A minibinder for an ASCH domain-containing protein, one round at a time

The target is an ASCH domain-containing protein; the chain shown may be one domain of it.

Target sequence: MTLRQPWATAVRDLGKRVENRSWQPPKHVVGQFIAIHAGKAFDERGADWIAARTGRMTTIGNVPMGAVVALARVSKVVTEGTHEDFWFSGPYGWCFDDVIELDPIPCAGRRQLWALPEEVRNQILKQMTKSG

Starting binder sequence: QNLSTFAEVKAYLEKTLGDDFSKPPKADEEDEEDEEEEGVVSMKSMKKRMKAIKKMLKKVKKDLGIKSKHDPDYIRLNILLNLKYGLYSFGDQ

Folding the sequences together gives this model.
């Protein structure tokens, strides 16, 4: 899932567990891990919002850009009026119930649904197997 | 079964699922062509792979007697299967 920064860092480091989207995932995605990808765009208003509410200052120079930063398991999808969460504004919320932090892996994003390149997936596996 | 590490979980999957784990799920030959950009996949192809992963997870969960989706072994299995068969990201258009 490609997010503008600092929203990807919010998922990885700041406890954000819902991503706001205008569309629902396919039902088969529920219960599965997906990639959290930090795009090449920075949301300065989002950074101000996060700083005002969490005290965490984020800048284009202090967050990873163009990189995979985490894995997250989609646990459910919620709609406006059915869910209350600090990070949720709707109309659809993709909820995560587990987030695995990664050391950032440089990776170009795509505009649509895409699979991570094999080299990126191998680097993720290396990080996962290094701890065991 | 000792599945306390990703290496042990990976070895278990290779032993238990054999050809199913060693081979990607078959693509639907009647799918519309994927986008020409590298790594872009059709929604139909992704749904098919996710369905297969779900089926494998359900089988392994049952075979190992795993009771919770929060069990570290189940989490490792989920990650490994997704790494093998796609590990998707959703762009925002």
């Amino acid at each position: 899932m490609t997010l503008r920064q600092p929203w990807a860092t919010a998922v990885r480091d700041l406890g954000k567990r819902v991503e706001n989207r205008s569309w629902q995932p396919p039902k088969h995605v529920v219960g599965q891990f997906i990639a959290i990808h930090a795009g090449k765009a920075f949301d300065e208003r989002g950074a101000d919002w996060i700083a005002a509410r969490t005290g965490r200052m984020t800048t284009i120079g202090n967050v990873p850009m163009g990189a995979v930063v985490a894995l997250a398991r989609v646990s459910k999808v919620v709609t406006e009026g059915t869910h209350e969460d600090f990070w949720f504004s709707g109309p659809y919320g993709w909820c995560f119930d587990d987030v695995i932090e990664l050391d950032p892996i440089p990776c170009a994003g795509r505009r649509q649904l895409w699979a991570l390149p094999e080299e990126v997936r191998n680097q993720i596996l290396k990080q996962m197997t290094k701890s065991g | 079964q000792n599945l306390s590490t990703f290496a042990e979980v990976k070895a278990y999957l290779e032993k238990t699922l054999g050809d199913d784990f060693s081979k990607p799920p078959k693509a639907d030959e009647e799918d519309e062509e994927d986008e020409e950009e590298e790594g872009v996949v059709s929604m139909k192809s992704m749904k098919k792979r996710m369905k297969a992963i779900k089926k494998m997870l359900k089988k392994v969960k049952k075979d190992l007697g795993i009771k919770s989706k929060h069990d570290p072994d189940y989490i490792r299995l989920n990650i490994l299967l997704n790494l093998k068969y796609g590990l998707y990201s959703f762009g925002d258009q």

The binding site combines a greasy surface with a charged rim. Target residues Phe33, Ile34, Leu71, Leu113 and Leu116 supply much of the greasy part, while Arg73, Arg110, Arg111 and Arg121 bring positive charge and Asp97 a negative one. In the starting model, the binder's helix 2 lays Met43, Met46 and Met50 over target residues such as Pro26, His28 and Leu113. Helix 3 places Ile75, Asn78, Ile79 and Leu83 along the target from Phe33 to Leu125. The binder's last strand, Tyr88 to Phe90, pairs backbone to backbone with the target's Ala35, Trp114 and Thr2.

The structures and the effects on binding are all computed, and no experiment has tested them. Each round alters the best design so far, called the baseline. A change that is computed to be favorable is kept; otherwise the baseline stays as it was.

The first round makes the change p.Ala7Ser. Ala7 sits on the binder's helix 1 and has no lasting contact with the target. The change is computed to be neutral, and the baseline stands. Ser7 doesn't reach the target either, so a small polar group here probably has little to act on.

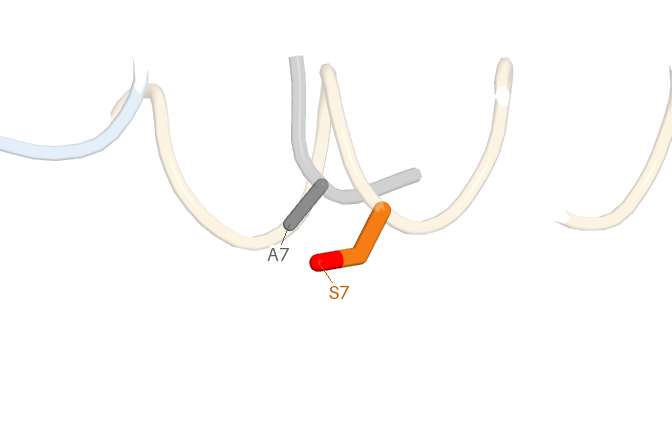
p.Ala7Ser, with the old side chain in gray and the new one in orange; target residues would be blue, but none is close enough to be drawn. Here and below, any dashes link polar atoms that lie close in one sampled model; a bond that most other predictions lack is treated as absent in the text.

The next round pairs p.Lys69Ser with p.Gly86Ile, both in binder loops. Lys69 forms a salt bridge with the target's Asp97, packs against Arg73 and hydrogen-bonds to Arg73 through its own backbone. Gly86 only grazes the target's Ala115, Leu116 and Arg121. Together the changes are computed to be unfavorable, so neither is kept. Ser69 retains only the backbone hydrogen bond, while Ile86 now packs on Ala115. Contacts from Glu38, Val40 and Val41 to the target's Arg110 and Leu113 also disappear. The pair can't show which change is responsible.

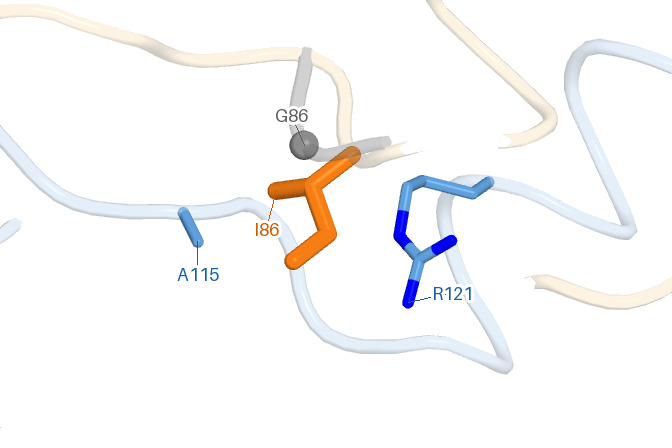
p.Gly86Ile, shown with the target's Ala115 and Arg121.

Helix 2 is next, with p.Leu57Val. Leu57 lies at the edge of the interface and makes only slight contact with the target's Gln32. Computed binding is essentially unchanged, and the baseline remains. The shorter Val57 loses that slight contact, which was probably contributing little.

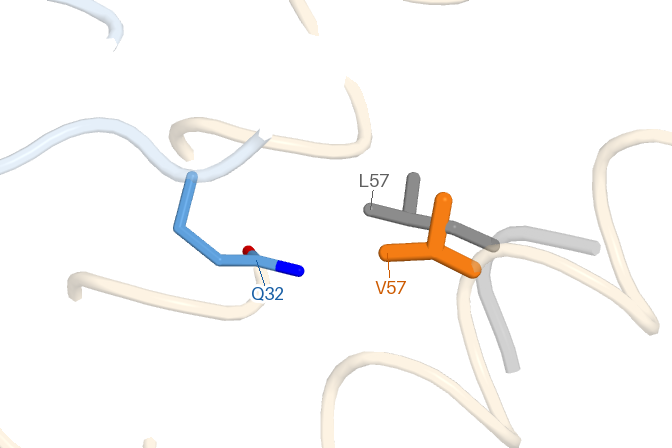
p.Leu57Val, shown with the target's Gln32.

The following round makes p.Gly39Tyr, in the loop before helix 2. Gly39 pairs with the target's Ala115, backbone to backbone. This change, too, is computed to be neutral and isn't carried forward. Tyr39 keeps the backbone pairing and adds packing on the target's Pro117. That pairing doesn't depend on a side chain, which may be why the swap is tolerated, though the added contact brings no predicted gain.

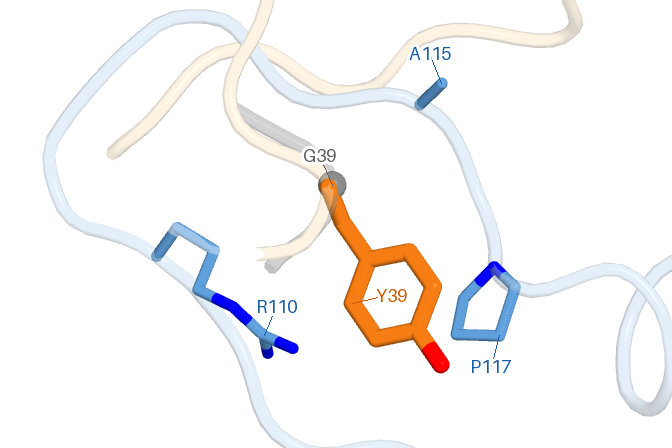
p.Gly39Tyr, shown with the target's Arg110, Ala115 and Pro117.

Attention moves to the last strand with p.Tyr88Met. Tyr88 pairs with the backbone of the target's Ala35, and its side chain packs on Leu113 and Ala115. The model predicts no real difference, and the baseline is untouched. Met88 keeps the backbone pairing and the contact with Leu113 but loses the one with Ala115. Both side chains offer greasy surface, which probably makes them interchangeable here.

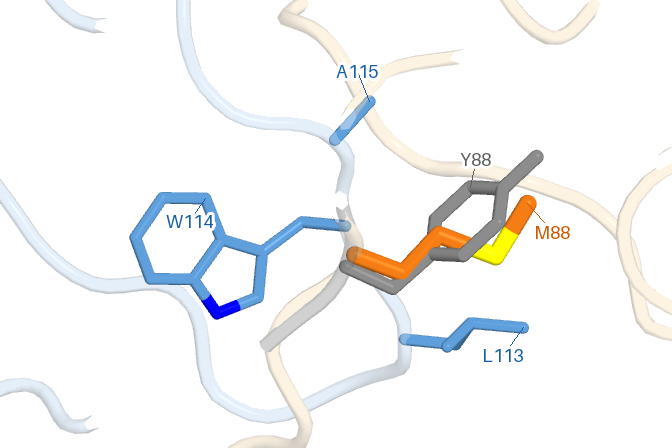
p.Tyr88Met, shown with the target's Leu113, Trp114 and Ala115.

The same change returns alongside p.Asp92Ser. Asp92, in the loop after the strand, grazes the target's Thr2, Arg21 and Arg111; Tyr88 is as described above. The pair is computed to be neutral, so the baseline holds. Met88 now touches both Leu113 and Ala115, and Ser92 still skims the two arginines. Losing a negative charge beside positive residues might be expected to hurt, but Asp92 was probably too loosely engaged for it to matter.

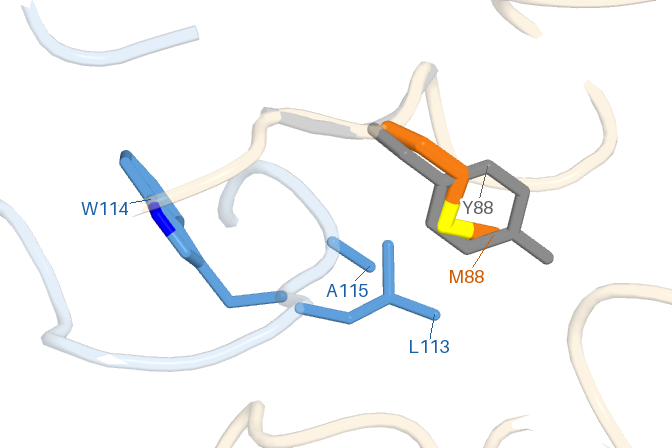
p.Tyr88Met, from the round that also alters residue 92, shown with the target's Leu113, Trp114 and Ala115.

Position 92 changes again in a round that combines p.Asp92Gln with p.Ile53Leu. Ile53, on helix 2, only skims the target's Gln32, and Asp92 has the light contacts already noted. Once more the computed effect is neutral, and neither change is adopted. Leu53 packs on Gln32 and Gln92 on Thr2, while Val40 and Val41 lose packing on the target's Arg110 and Leu113. Those gains and losses may offset each other.

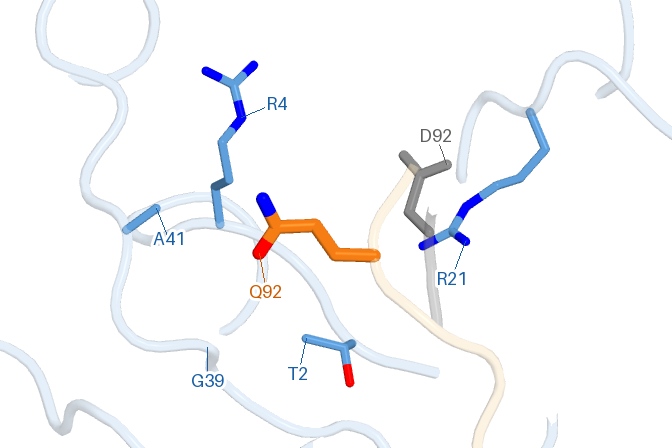
p.Asp92Gln, shown with the target's Thr2, Arg4, Arg21, Gly39 and Ala41.

The next change is p.Leu87Trp. Leu87 packs among the target's Ile34, Leu71, Leu116 and Arg121, and its backbone pairs with that of Leu116. Putting Trp here is computed to be unfavorable, so Leu87 stays. Trp87 keeps the backbone pairing and its contacts with Leu71 and Leu116, and adds Ile124, but gives up Ile34 and Arg121. Next door, Tyr88 loses its backbone pairing with Ala35. The likely reason is size: Trp is much bulkier than Leu.

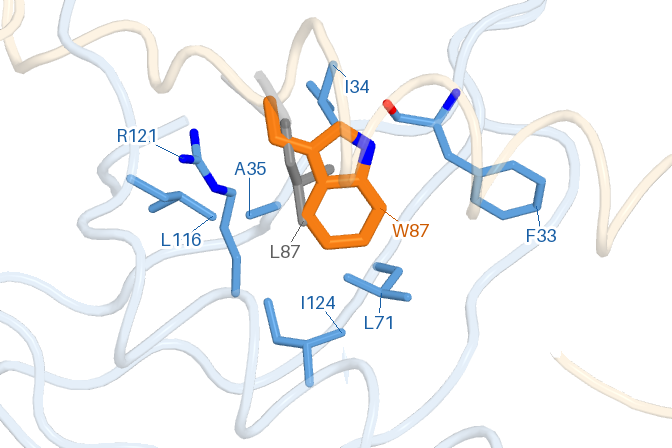
p.Leu87Trp, shown with the target's Phe33, Ile34, Ala35, Leu71, Leu116, Arg121 and Ile124.

A subtler change follows, p.Val40Ile. Val40 is a loop residue that packs against the target's Arg110. The effect is computed to be neutral, and the baseline is retained. Ile40 makes the same contact, and one extra carbon of greasy surface apparently adds nothing the model values.

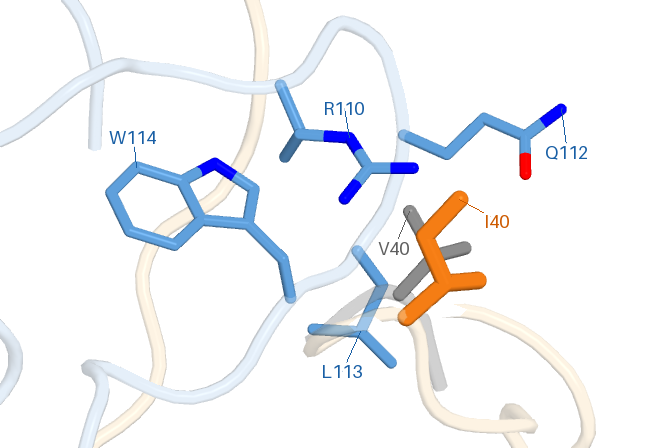
p.Val40Ile, shown with the target's Arg110, Gln112, Leu113 and Trp114.

Position 69 comes up again, this time alone, with p.Lys69Tyr. As before, Lys69 offers a salt bridge to the target's Asp97, along with packing and a backbone hydrogen bond to Arg73. The computed result is neutral, and Lys69 remains. Tyr69 keeps only the backbone hydrogen bond, while the neighboring His70 moves against Asp97. The salt bridge therefore seems dispensable in the model, and its loss alone is a doubtful explanation for the earlier Ser69 and Ile86 result.

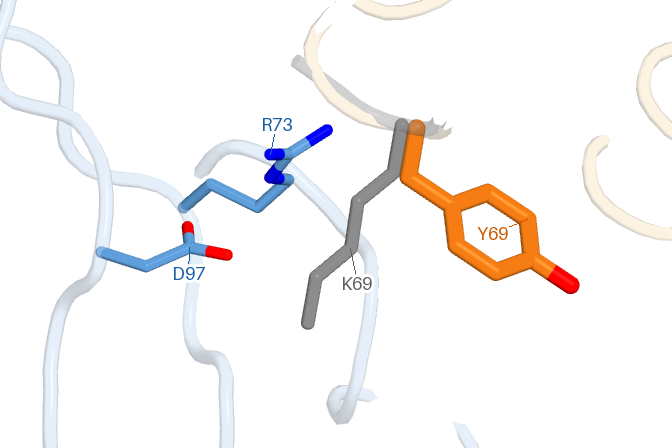
p.Lys69Tyr, shown with the target's Arg73 and Asp97.

On helix 3, the next round makes p.Ile75Phe. Ile75 packs on the target's Phe33. The change is computed to be strongly unfavorable and is dropped. Phe75 actually touches more of the target, reaching Asp98 and Ile100 as well as Phe33. Around it, however, Lys69 and His70 lose contacts with Arg73, and Ile79 loses Leu71. The larger ring may be crowding its neighbors out of place.

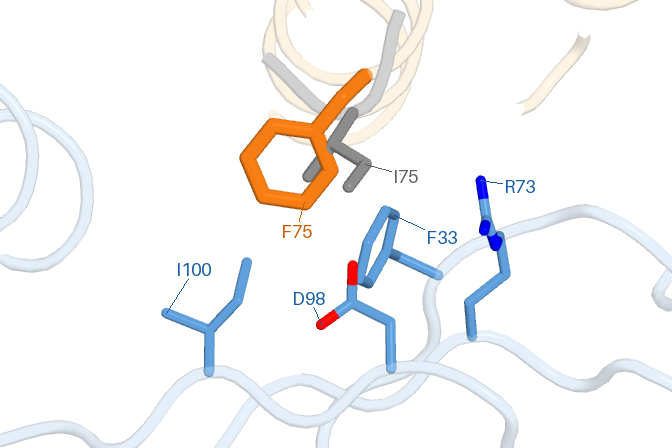
p.Ile75Phe, shown with the target's Phe33, Arg73, Asp98 and Ile100.

Two acidic loop residues change together in p.Glu35Ser and p.Glu37Gly. Glu35 has no lasting contact with the target, and Glu37 only brushes Arg110. Computed binding stays level, and both glutamates remain in the baseline. Neither Ser35 nor Gly37 touches the target steadily. Two negative charges are lost near a positive patch, but with so little contact to begin with, the cost is probably small.

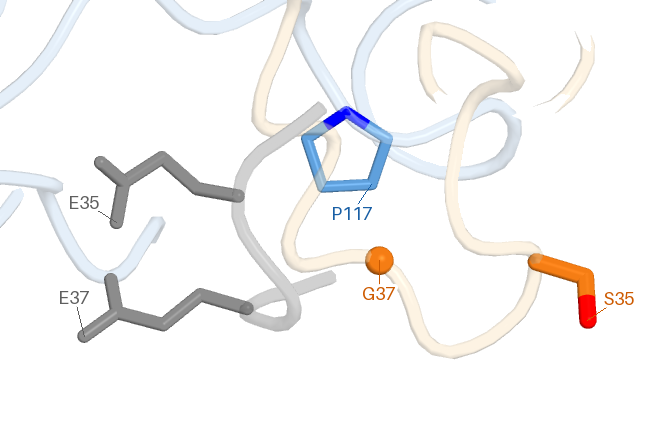
p.Glu35Ser and p.Glu37Gly, with the old binder laid onto the new pose, shown with the target's Pro117.

Another round joins p.Met50Leu, on helix 2, with p.Leu83Phe, on helix 3. Met50 packs on the target's His28 and Gln32. Leu83 packs on Arg121, Ile124 and Leu125 and also hydrogen-bonds to Arg121 through its backbone. The combination is computed to be strongly unfavorable, and the baseline keeps both original residues. Leu50 and Phe83 preserve all of those contacts, but Leu87 loses its packing on Leu71 and Arg121. Phe83's extra bulk may disturb that neighbor, although the two changes aren't separated.

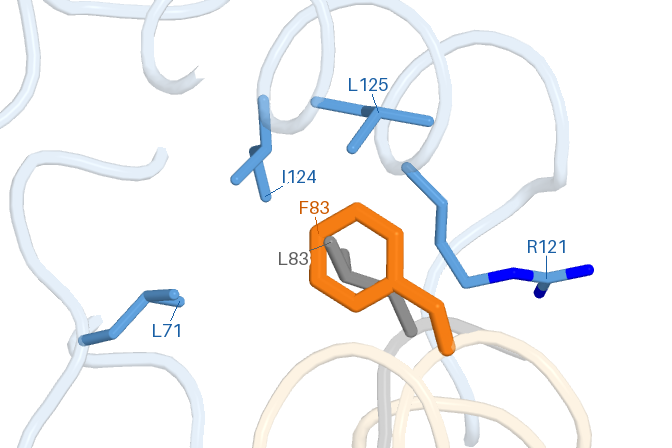
p.Leu83Phe, shown with the target's Leu71, Arg121, Ile124 and Leu125.

Next come p.Ala7Thr on helix 1 and p.Pro24Met in the loop that follows it. Neither Ala7 nor Pro24 has a lasting contact with the target. Together they are computed to be favorable, so both are carried forward and the baseline now contains Thr7 and Met24. Met24 packs on the target's Arg121, Asn122 and Leu125, whereas Thr7 merely brushes Thr129. Met's long, greasy side chain is the likelier contributor, but the round doesn't isolate it.

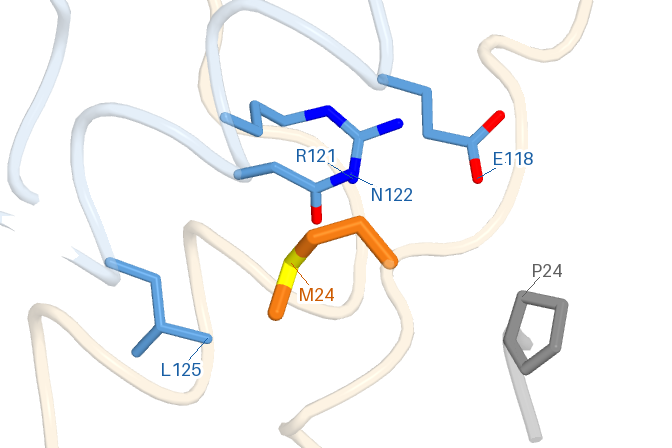
p.Pro24Met, with the old binder laid onto the new pose, shown with the target's Glu118, Arg121, Asn122 and Leu125.

On this new baseline, p.Leu83His revisits helix 3. Leu83 still packs on the target's Arg121, Ile124 and Leu125. The change is computed to be unfavorable, so Leu83 stays. His83 gains a hydrogen bond to Asn122 but loses Ile124, and Met24 loses its packing on Arg121. A more polar side chain probably suits this partly greasy patch less well.

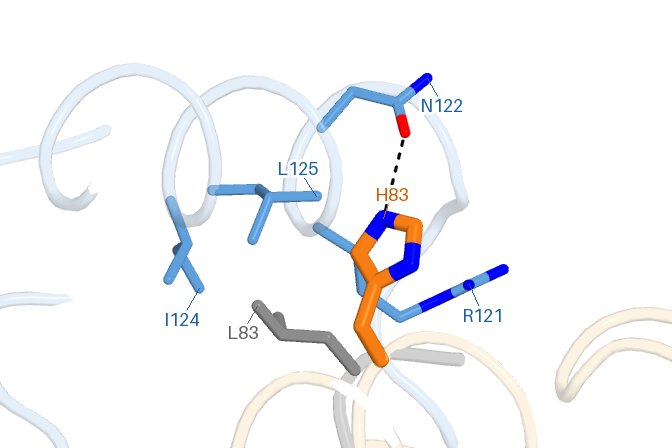
p.Leu83His, shown with the target's Arg121, Asn122, Ile124 and Leu125.

The following round combines p.Phe6Leu with p.Ser89Thr. Phe6, on helix 1, packs on the target's Met128 and Thr129. Ser89, on the last strand, pairs with the backbone of Trp114 and packs on it, and its side chain hydrogen-bonds to the backbone of Met1. The pair is computed to be unfavorable, and neither is kept. Leu6 shifts to Leu125, while Thr89 keeps its contacts and adds a hydrogen bond to the backbone of Thr2. Losing Phe6's aromatic surface could matter, but the blame can't be assigned.

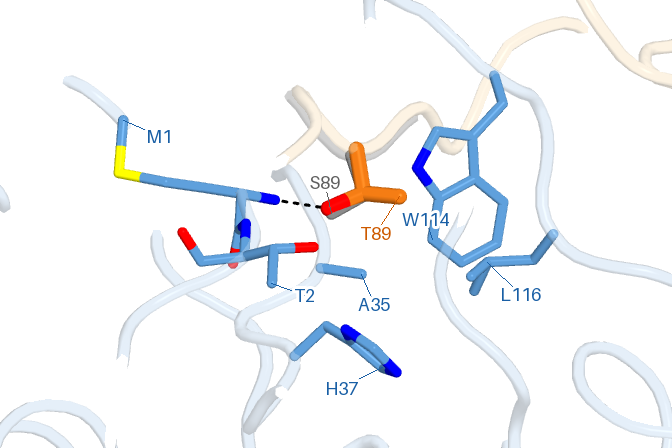
p.Ser89Thr, shown with the target's Met1, Thr2, Ala35, His37, Trp114 and Leu116.

Position 89 is then changed by itself, with p.Ser89Ile, starting from the same Ser89 contacts. The outcome is computed to be neutral, and Ser89 is retained. Ile89 gives up the side-chain hydrogen bond but packs on the target's Met1, Ala35, Trp114 and Leu116. Meanwhile Met24 loses its packing on Arg121, Asn122 and Leu125. New greasy contact in one place may be paying for losses elsewhere.

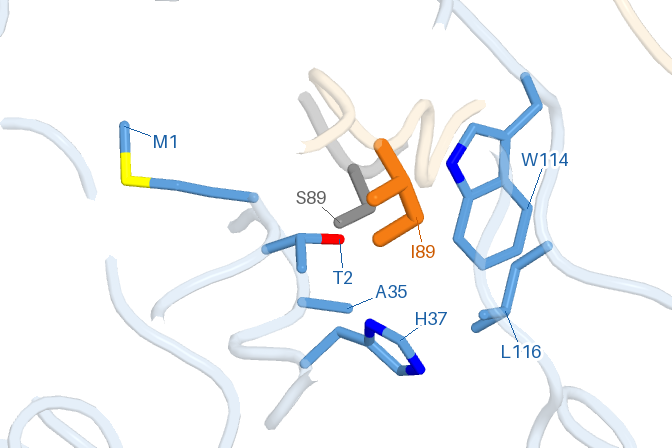
p.Ser89Ile, shown with the target's Met1, Thr2, Ala35, His37, Trp114 and Leu116.

Helix 3 is altered again by p.Asn78Gln. Asn78 packs on the target's Phe33, and its side chain hydrogen-bonds to the backbone of Gly31. This change is computed to be favorable, and Gln78 joins the baseline. It keeps both contacts and adds hydrogen bonds to Gln32 and Arg73. The likely reason is reach: Gln carries the same polar group as Asn on a longer side chain.

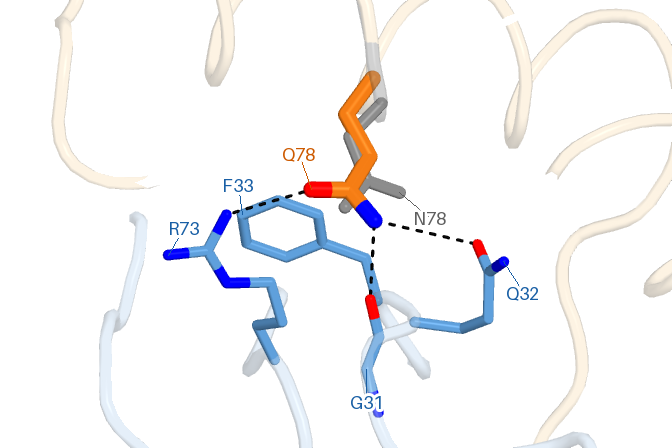
p.Asn78Gln, shown with the target's Gly31, Gln32, Phe33 and Arg73.

The next round returns to position 87 with p.Leu87Tyr. Leu87 still packs on the target's Ile34, Leu71, Leu116 and Arg121 and pairs with the backbone of Leu116. The change is computed to be strongly unfavorable, and the baseline keeps Leu87. Tyr87 holds on to most of these contacts and adds Phe33, losing only Arg121. The contacts alone don't explain so large a penalty; as with Trp87, a bulky ring may simply fit poorly.

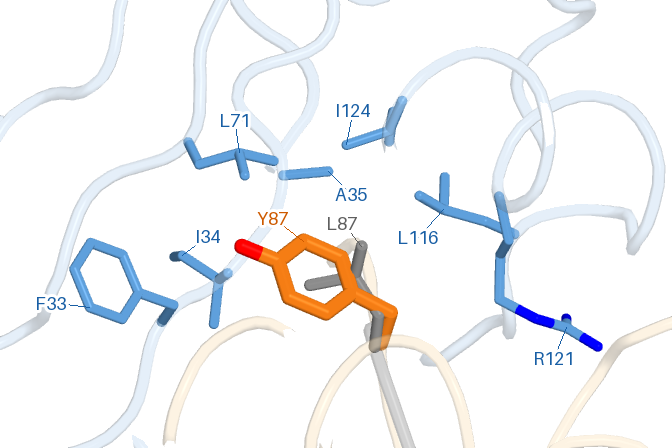
p.Leu87Tyr, shown with the target's Phe33, Ile34, Ala35, Leu71, Leu116, Arg121 and Ile124.

The overall best design is therefore the starting binder with p.Ala7Thr, p.Pro24Met and p.Asn78Gln, and its computed improvement over the start is large.

Final binder sequence: QNLSTFTEVKAYLEKTLGDDFSKMPKADEEDEEDEEEEGVVSMKSMKKRMKAIKKMLKKVKKDLGIKSKHDPDYIRLQILLNLKYGLYSFGDQ

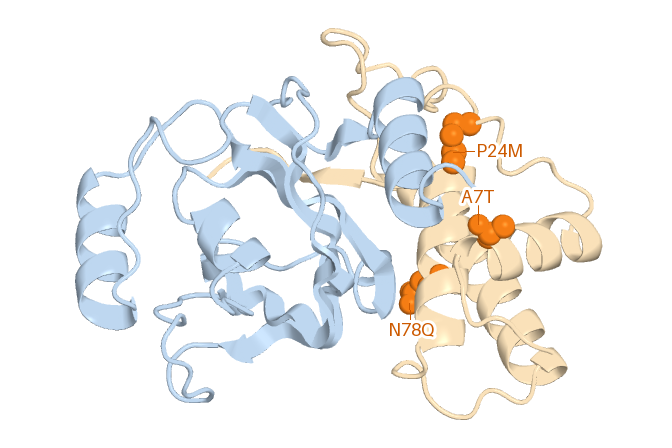
The whole final complex, with the target in pale blue, the binder in pale orange and the side chains that differ from the start as orange spheres.

The predictions favor a binder that meets this target's greasy surface with compact, greasy side chains. Leu87 is the clearest case, since both Trp and Tyr are computed to be worse there. Ile75 also looks best left alone, as Phe carries a large predicted penalty despite touching more of the target. At position 83, Leu is preferred over His; Phe also appears in a losing pair, but its own effect is unknown.

Around the target's Gly31, Gln32 and Arg73, a polar side chain with enough reach is favored, and Gln78 does better than the shorter Asn. Near Arg121, Asn122 and Leu125, a long, flexible, greasy residue such as Met24 appears helpful, with the reservation that it arrived together with Thr7.

Other positions are more forgiving. Tyr or Met at 88, Val or Ile at 40, and Gly or Tyr at 39 are predicted to perform alike, and the backbone pairing at 88 and 39 survives those swaps. Ser89 can become Ile without a predicted cost, and Lys69 can become Tyr despite losing its salt bridge to Asp97. The methionines of helix 2 and Phe6 cover much of the target in the model, but no round tests any of them alone, so their importance remains open.

What the predictions advise against is bulky aromatic rings at 75 and 87, and a polar replacement at 83. They also caution against counting contacts: Phe75 and Tyr87 each reach additional target residues, yet both are computed to be strongly unfavorable.